The target is an HTH merR-type domain-containing protein from bacteria.

Target sequence: MNIGEASNATGVSAKMIRYYESIGLIRAPLRTGSNYRVYGEDEVHVLRFVKRARTLGFSVEETATLLGLWQDKTRASAEVKEVATSHIEALETKIAELQGMVKTLKHLAHCCGGDNRPDCPILDDLAGEHPTTKGH

Starting binder sequence: SEGMRKLLKLAKDLIDIVKLDEEHDEEMKEQFRRLLRRLRDAAKNGDLKEAERVMRMPKFEELSMEIFGLSEKEHEQLVKDYIEAAQ

Folding the sequences together gives this model.
């Protein structure tokens, strides 16, 4: 298939397919006698792997590491687990931070009726005057 | 050198690849192509100091991150990989 068909099959834009080839994350595909790129089943499978890894938030370098381990028949599953575990821990920390922010804003928004009260919980919290005891 | 040839190839490739971008205006893409041409010329002349200077310009970093969706850390790693390979 051509690059446009590969792009549709994988969800990776033609720009990013070319970029990944250019930086060596994926190898350059075979070419026709007319010098057009040809993407076979193996190339599509690699691009889907890259797409999934990038969607999970792995860097280009981390994706290259995981791809090498996936393609190496002698790979150590402990190395794959270590890379994935470290990334999971980072993502879980970020999720906890975001959830805390959501809980705080939900509480402040619930307590802020938009009336003429001199004590606006949202403004008070942003000013750092006091946290509410209802911020669960 | 092998490393300098890789850097030259990267610059040439990225000049061509930027035209495939449909998410950014032509002024932004032309600004990046201008910097990429400076990188290409530095690589062609074997001027590693100029090549590194161009890749580390705040404007180059900004445009590379925006057009290719790189984080700051990913851009820095790309610079290290290509500049170290060219030494």
């Amino acid at each position: 298939m051509n690059i446009g068909e590969a792009s549709n099959a994988t969800g990776v834009s033609a720009k990013m397919i070319r970029y990944y080839e250019s930086i060596g994350l994926i190898r350059a595909p075979l070419r026709t006698g007319s010098n057009y790129r040809v993407y076979g089943e193996d190339e599509v499978h690699v691009l889907r792997f890259v797409k999934r890894a990038r969607t999970l938030g792995f860097s280009v370098e981390e994706t290259a590491t995981l791809l090498g381990l996936w393609q190496d028949k002698t790979r150590a599953s402990a190395e794959v687990k270590e890379v994935a575990t470290s990334h999971i821990e980072a993502l879980e920390t970020k999720i906890a931070e975001l959830q805390g922010m959501v809980k705080t804003l939900k509480h402040l928004a619930h307590c802020c009726g938009g009336d003429n009260r001199p004590d606006c919980p949202i403004l008070d919290d942003l000013a750092g005057e006091h946290p509410t005891t209802k911020g669960h | 050198s092998e490393g300098m040839r890789k850097l030259l190839k990267l610059a040439k490739d990225l000049i061509d690849i930027v035209k495939l971008d449909e998410e950014h205006d032509e002024e932004m893409k032309e600004q990046f192509r201008r910097l990429l041409r400076r990188l290409r010329d530095a690589a062609k002349n074997g001027d590693l100091k100029e090549a590194e200077r161009v890749m580390r310009m705040p404007k180059f970093e900004e445009l590379s991150m925006e057009i290719f969706g790189l984080s700051e850390k990913e851009h820095e790693q790309l610079v290290k990989d290509y500049i170290e390979a060219a030494q």

All structures and outcomes here are computed predictions, untested by experiment.

## Step 1: F68V

Is binding to the target preserved when the binder carries F68V?

Prediction: No, it is greatly reduced. In the starting design, our incumbent, F68 on helix 4 rests against the target's K15 and Y19. With valine, the model finds no reliable way to dock the binder. A short, branched side chain probably cannot cover the surface that the aromatic ring does.

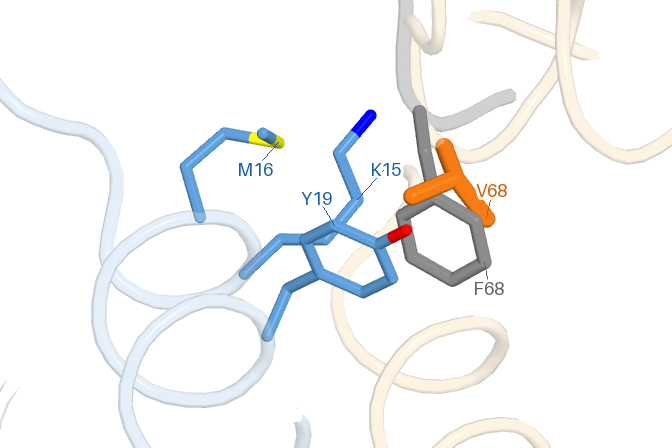
F68V laid onto the incumbent's pose, with the old side chain gray, the new one orange and the target's K15, M16 and Y19 blue. Each close-up shows one of several predicted models, with close polar atoms joined by dashes; some don't hold up in repeat predictions, and the text doesn't count them.

## Step 2: D21K+Q77H

Is binding diminished in the D21K+Q77H variant?

Prediction: Yes, sharply. The binder's loop residue D21 forms a salt bridge with target K15, and its Q77 on helix 5 lies against target E61. The variant has no dependable placement. Setting lysine against lysine plausibly turns attraction into repulsion, though neither edit is tested alone.

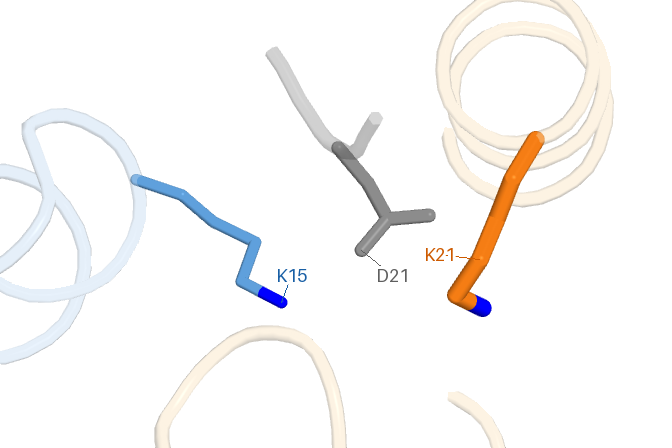
D21K overlaid on the incumbent's pose, beside target K15.

## Step 3: F68D

Would F68D be a step backward for this binder?

Prediction: Yes, modelled binding worsens greatly. The ring that meets target K15 and Y19 is gone, and the docking becomes uncertain. Aspartate could in principle pair with the lysine, but charge seems a poor substitute for a broad nonpolar face.

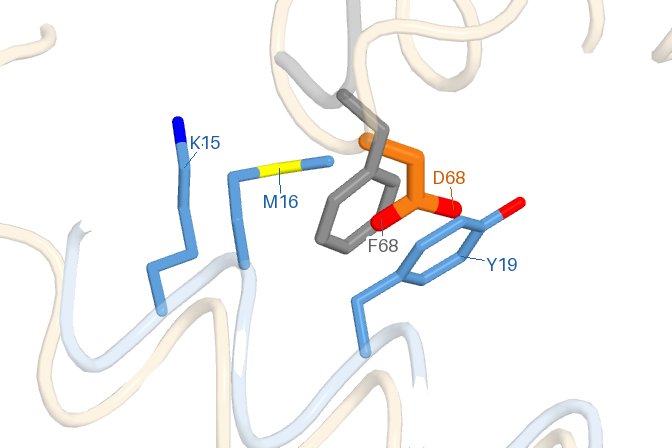
F68D overlaid on the incumbent's pose, with target K15, M16 and Y19.

## Step 4: L78R

How is L78R expected to bind relative to the incumbent?

Prediction: Likely much impaired. L78 on the binder's helix 5 only grazes target Y19 and I23, yet arginine leaves no convincing complex. So light a contact hardly explains the loss; perhaps a long, charged side chain cannot be accommodated beside this nonpolar patch.

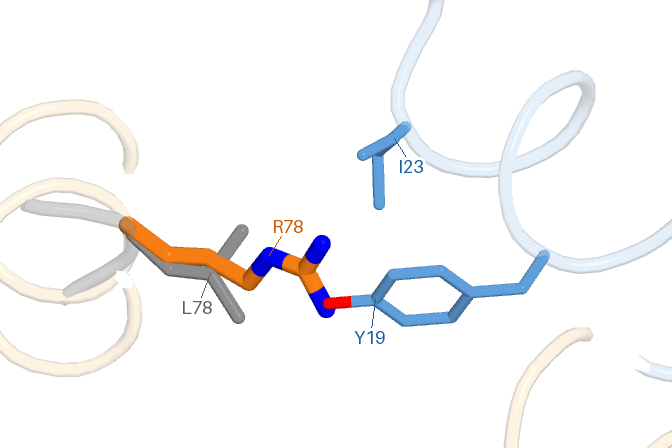
L78R overlaid on the incumbent's pose, with target Y19 and I23.

## Step 5: F68L

Does the F68L variant preserve binding?

Prediction: No, it is reduced, though less than with valine or aspartate. The binder again lacks a trustworthy position. Leucine may replace some of the ring's nonpolar bulk against target K15 and Y19, but it offers no flat face.

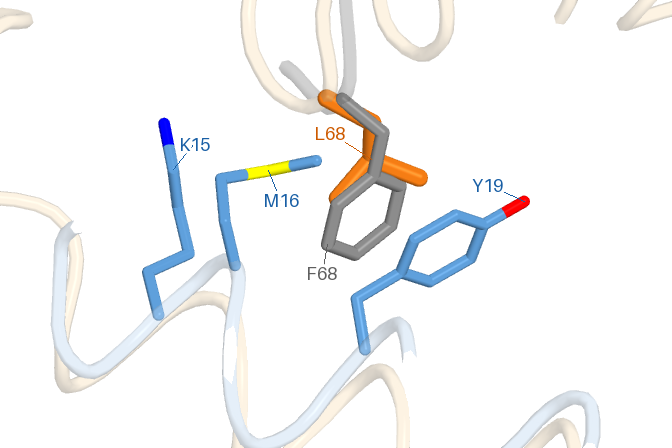
F68L with the target's K15, M16 and Y19.

## Step 6: L70M

Does L70M diminish binding?

Prediction: Yes, severely. L70, in the binder's loop after helix 4, sits against target Y19, and with methionine no clear binding mode emerges. Both side chains are hydrophobic, which suggests that leucine's branched shape matters too.

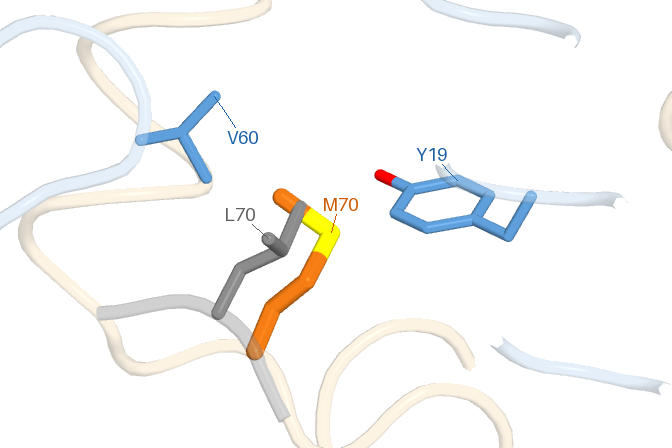
L70M with the target's Y19 and V60.

## Step 7: F68I+Q77K

Would F68I+Q77K set this binder back?

Prediction: Yes, computed binding worsens, and the starting design remains the incumbent. Its F68 meets target K15 and Y19, and its Q77 meets target E61, but the variant cannot be placed with confidence. Lysine might suit that glutamate, while losing the ring fits the earlier declines at 68; the separate effects are unknown.

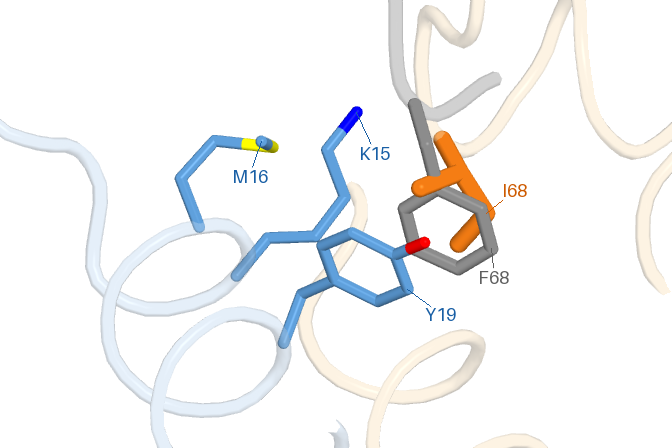
F68I with the target's K15, M16 and Y19.

## Step 8: D81K

What should we expect of D81K against the incumbent?

Prediction: Likely improved binding, and the edit is carried forward. D81 on the binder's helix 5 has no lasting contact with the target, whereas K81 hydrogen-bonds to the backbone of target I23. Lysine reaches farther than aspartate and can donate to a carbonyl oxygen.

Elsewhere, binder L10 settles against target S22, binder L78 closes on target I23, and binder Q77 hydrogen-bonds to target E61, suggesting a snugger fit overall.

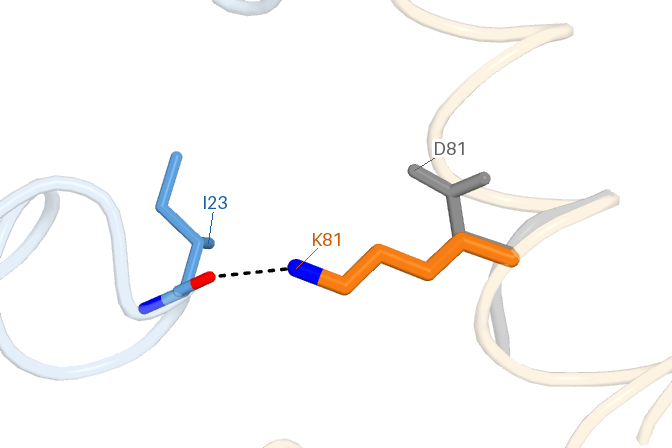
D81K with the target's I23.

## Step 9: L20D+G69H

Is binding preserved in the L20D+G69H variant?

Prediction: Preserved and improved, so both edits join the incumbent. On binder helix 1, L20 lies against target K15 and R18; D20 instead makes a salt bridge with R18, a natural match for this positive patch.

In the binder's loop, G69 has a backbone hydrogen bond to target R54, and H69 supplies a side chain that leans on target M16. Binder D13 also regains its starting hydrogen bond to target S22. Either edit, or both, could account for the gain.

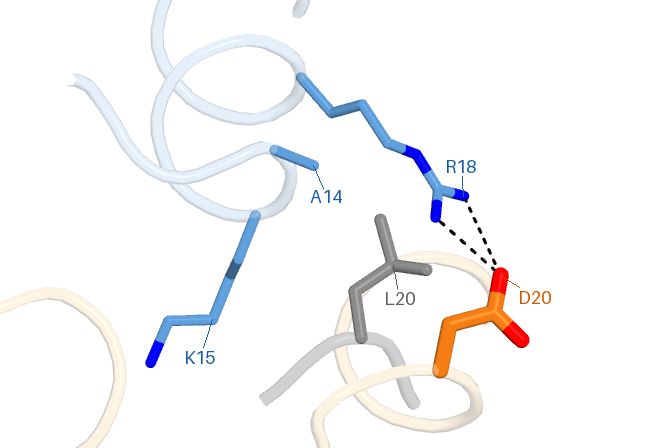
L20D with the target's A14, K15 and R18.

## Step 10: L10I

Is binding diminished by L10I?

Prediction: No, it is essentially undiminished, but the incumbent stays. L10 on binder helix 1 presses against target S22, which isoleucine only brushes. The contacts of binder L78 and K81 with target I23 also lapse. These losses do not explain an even result, and they caution against treating the K81 hydrogen bond as essential.

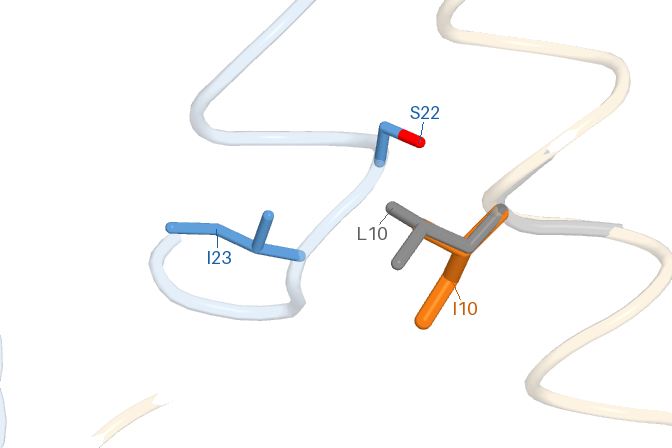
L10I with the target's S22 and I23.

## Step 11: E74D

Would E74D be a step backward?

Prediction: No, a step forward, and this variant becomes the incumbent. E74 on binder helix 5 forms a salt bridge with target R54, touches S59 and hydrogen-bonds to the backbone of V60. Aspartate keeps all of this and also nestles against V60.

Next door, binder K73 gains contact with target S59 and a salt bridge with target E62. The shorter acid may draw this part of the helix closer.

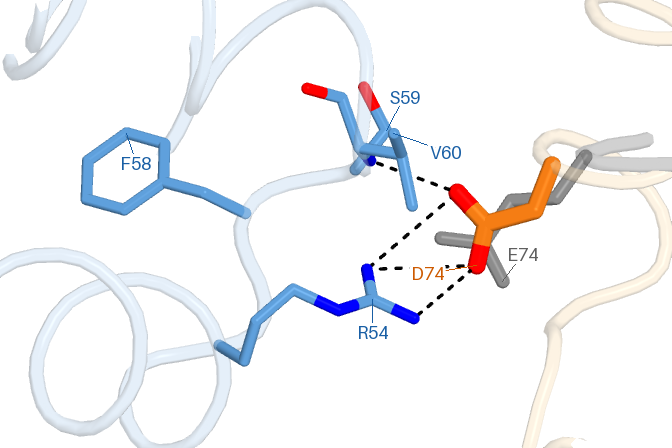
E74D with the target's R54, F58, S59 and V60.

## Step 12: K73R

How should K73R compare with the incumbent?

Prediction: Likely comparable, so the binder keeps K73. Arginine retains the salt bridge with target E62 but gives up lysine's contact with target S59. Either positive side chain appears to serve.

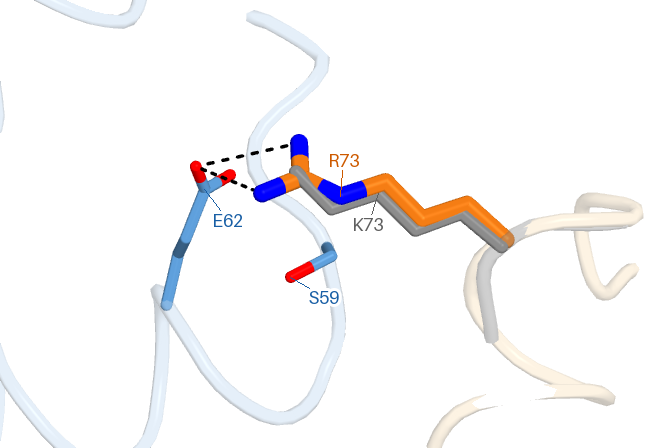
K73R with the target's S59 and E62.

## Step 13: L70K

Is binding preserved with L70K?

Prediction: No, it falls steeply. Binder L70 rests on target Y19, and the lysine variant has no credible docking. Burying a charge may be costly, though the similar loss with uncharged methionine points to shape as well.

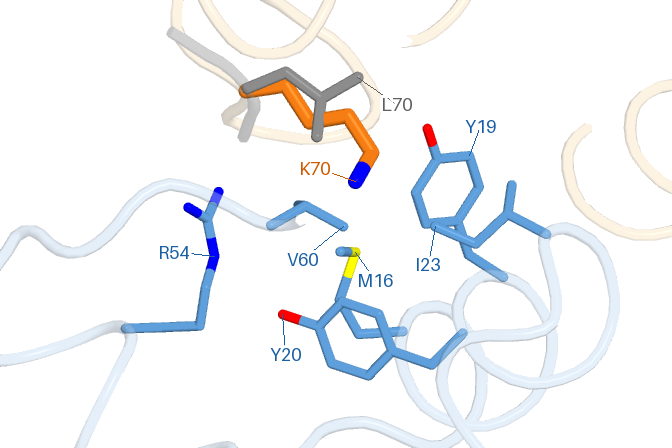
L70K overlaid on the incumbent's pose, with target M16, Y19, Y20, I23, R54 and V60.

## Step 14: F68V+K73N

Is binding diminished in the F68V+K73N variant?

Prediction: Yes, heavily. In the incumbent, F68 spans target K15, M16 and Y19, while K73 engages target S59 and E62. The edits remove both ring and charge, leaving the binder's position unresolved. This pair alone cannot tell us which loss matters more.

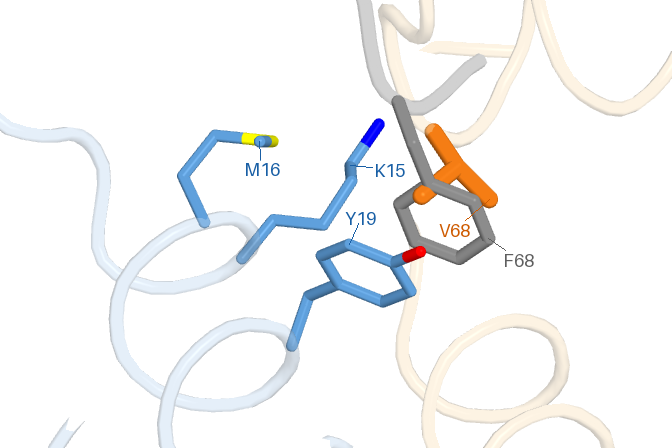
F68V, from the paired edits, with the target's K15, M16 and Y19.

## Step 15: F68V

Would F68V alone be a setback for the present incumbent?

Prediction: Yes, expected binding worsens greatly. Without the ring across target K15, M16 and Y19, there is again no reliable complex, even with binder K73 intact. F68V is thus enough for a loss like that in step 14, and the edits adopted since step 1 do not compensate.

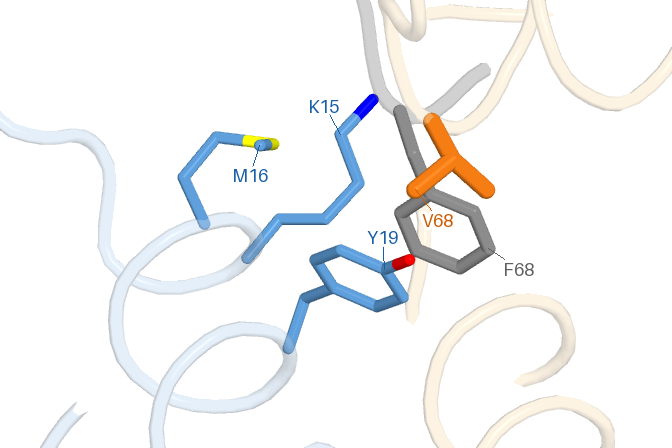
F68V with the target's K15, M16 and Y19.

## Step 16: F68Y

What is the expected outcome of F68Y relative to the incumbent?

Prediction: Likely impaired binding. Tyrosine stays against target Y19 but loses phenylalanine's contacts with K15 and M16, and binder L10 parts from target S22. An aromatic ring is apparently not enough: the added hydroxyl may shift the ring to find room or water.

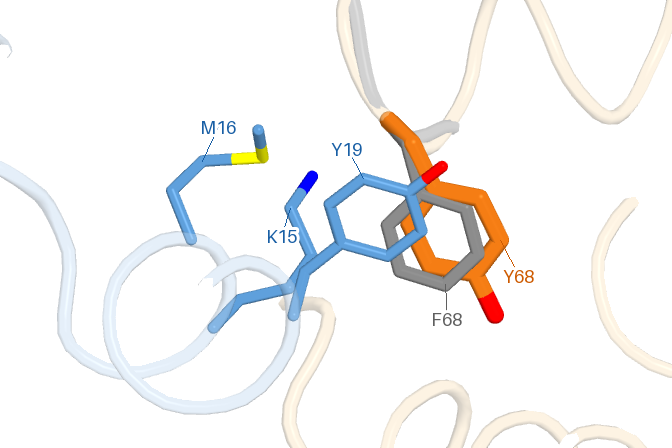
F68Y with the target's K15, M16 and Y19.

## Step 17: D74E+Y82A

Does D74E+Y82A preserve binding?

Prediction: No, it is reduced, and neither edit is kept. Glutamate at binder position 74 still engages target R54, S59 and the V60 backbone, but no longer nestles against V60. Binder K73 loses target S59 and E62, and binder D13 loses its hydrogen bond to target S22.

On binder helix 5, Y82 skims target S22 and I23, while alanine makes no sustained contact. The changes around 74 mirror step 11, which implicates D74E, but Y82A may contribute.

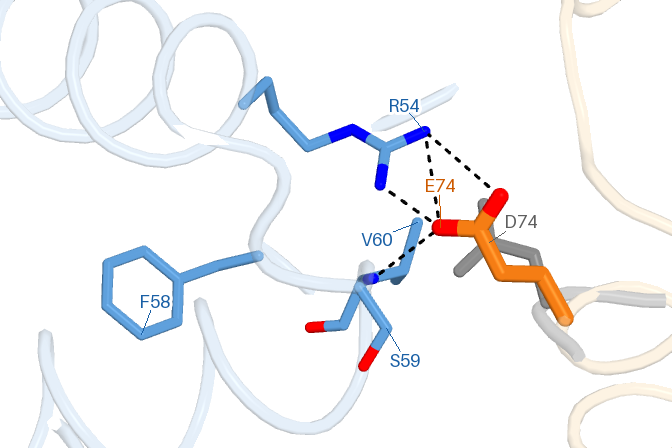
D74E with the target's R54, F58, S59 and V60.

## What does this target want from a binder?

The best design is the one from step 11, carrying L20D+G69H+E74D+D81K, and it is predicted to bind far better than the start.

Its sequence: SEGMRKLLKLAKDLIDIVKDDEEHDEEMKEQFRRLLRRLRDAAKNGDLKEAERVMRMPKFEELSMEIFHLSEKDHEQLVKKYIEAAQ

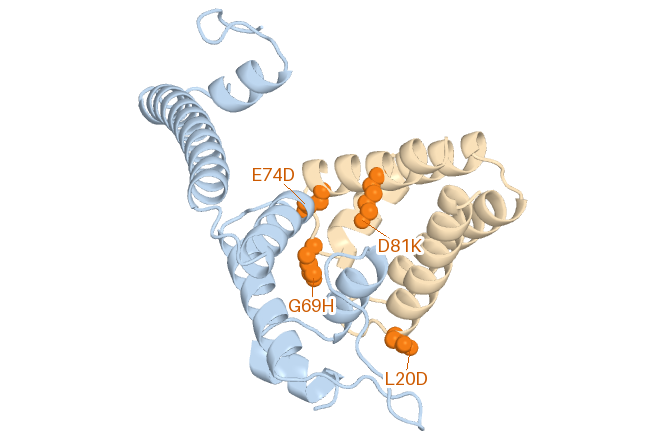
The whole final complex, with the target pale blue, the binder pale orange and the side chains that differ from the start as orange spheres.

The predictions favor a closely fitted nonpolar center around target Y19: phenylalanine at binder position 68, which also reaches target K15 and M16, and leucine at 70. Every replacement tried at either position fares worse. Leucine at 78, beside target I23, is much preferred to arginine. Binder L14 and I17 add nonpolar contact and D13 hydrogen-bonds to target S22, though no edit tests them.

Around that center, the predictions favor complementary charges. Binder D21 and E23 pair with target K15, and binder D20 with target R18, although the benefit of D20 cannot be separated from that of binder H69 against target M16. On helix 5, the binder does best with the short acid aspartate at 74 facing target R54, lysine or arginine at 73 facing target E62, and lysine rather than aspartate at 81, near the backbone of target I23.

They argue against shrinking the binder's F68 or adding a hydroxyl to it, against putting charge at 68, 70 or 78, and probably against a positive residue at 21. At the center, even a conservative swap such as L70M carries a large predicted cost.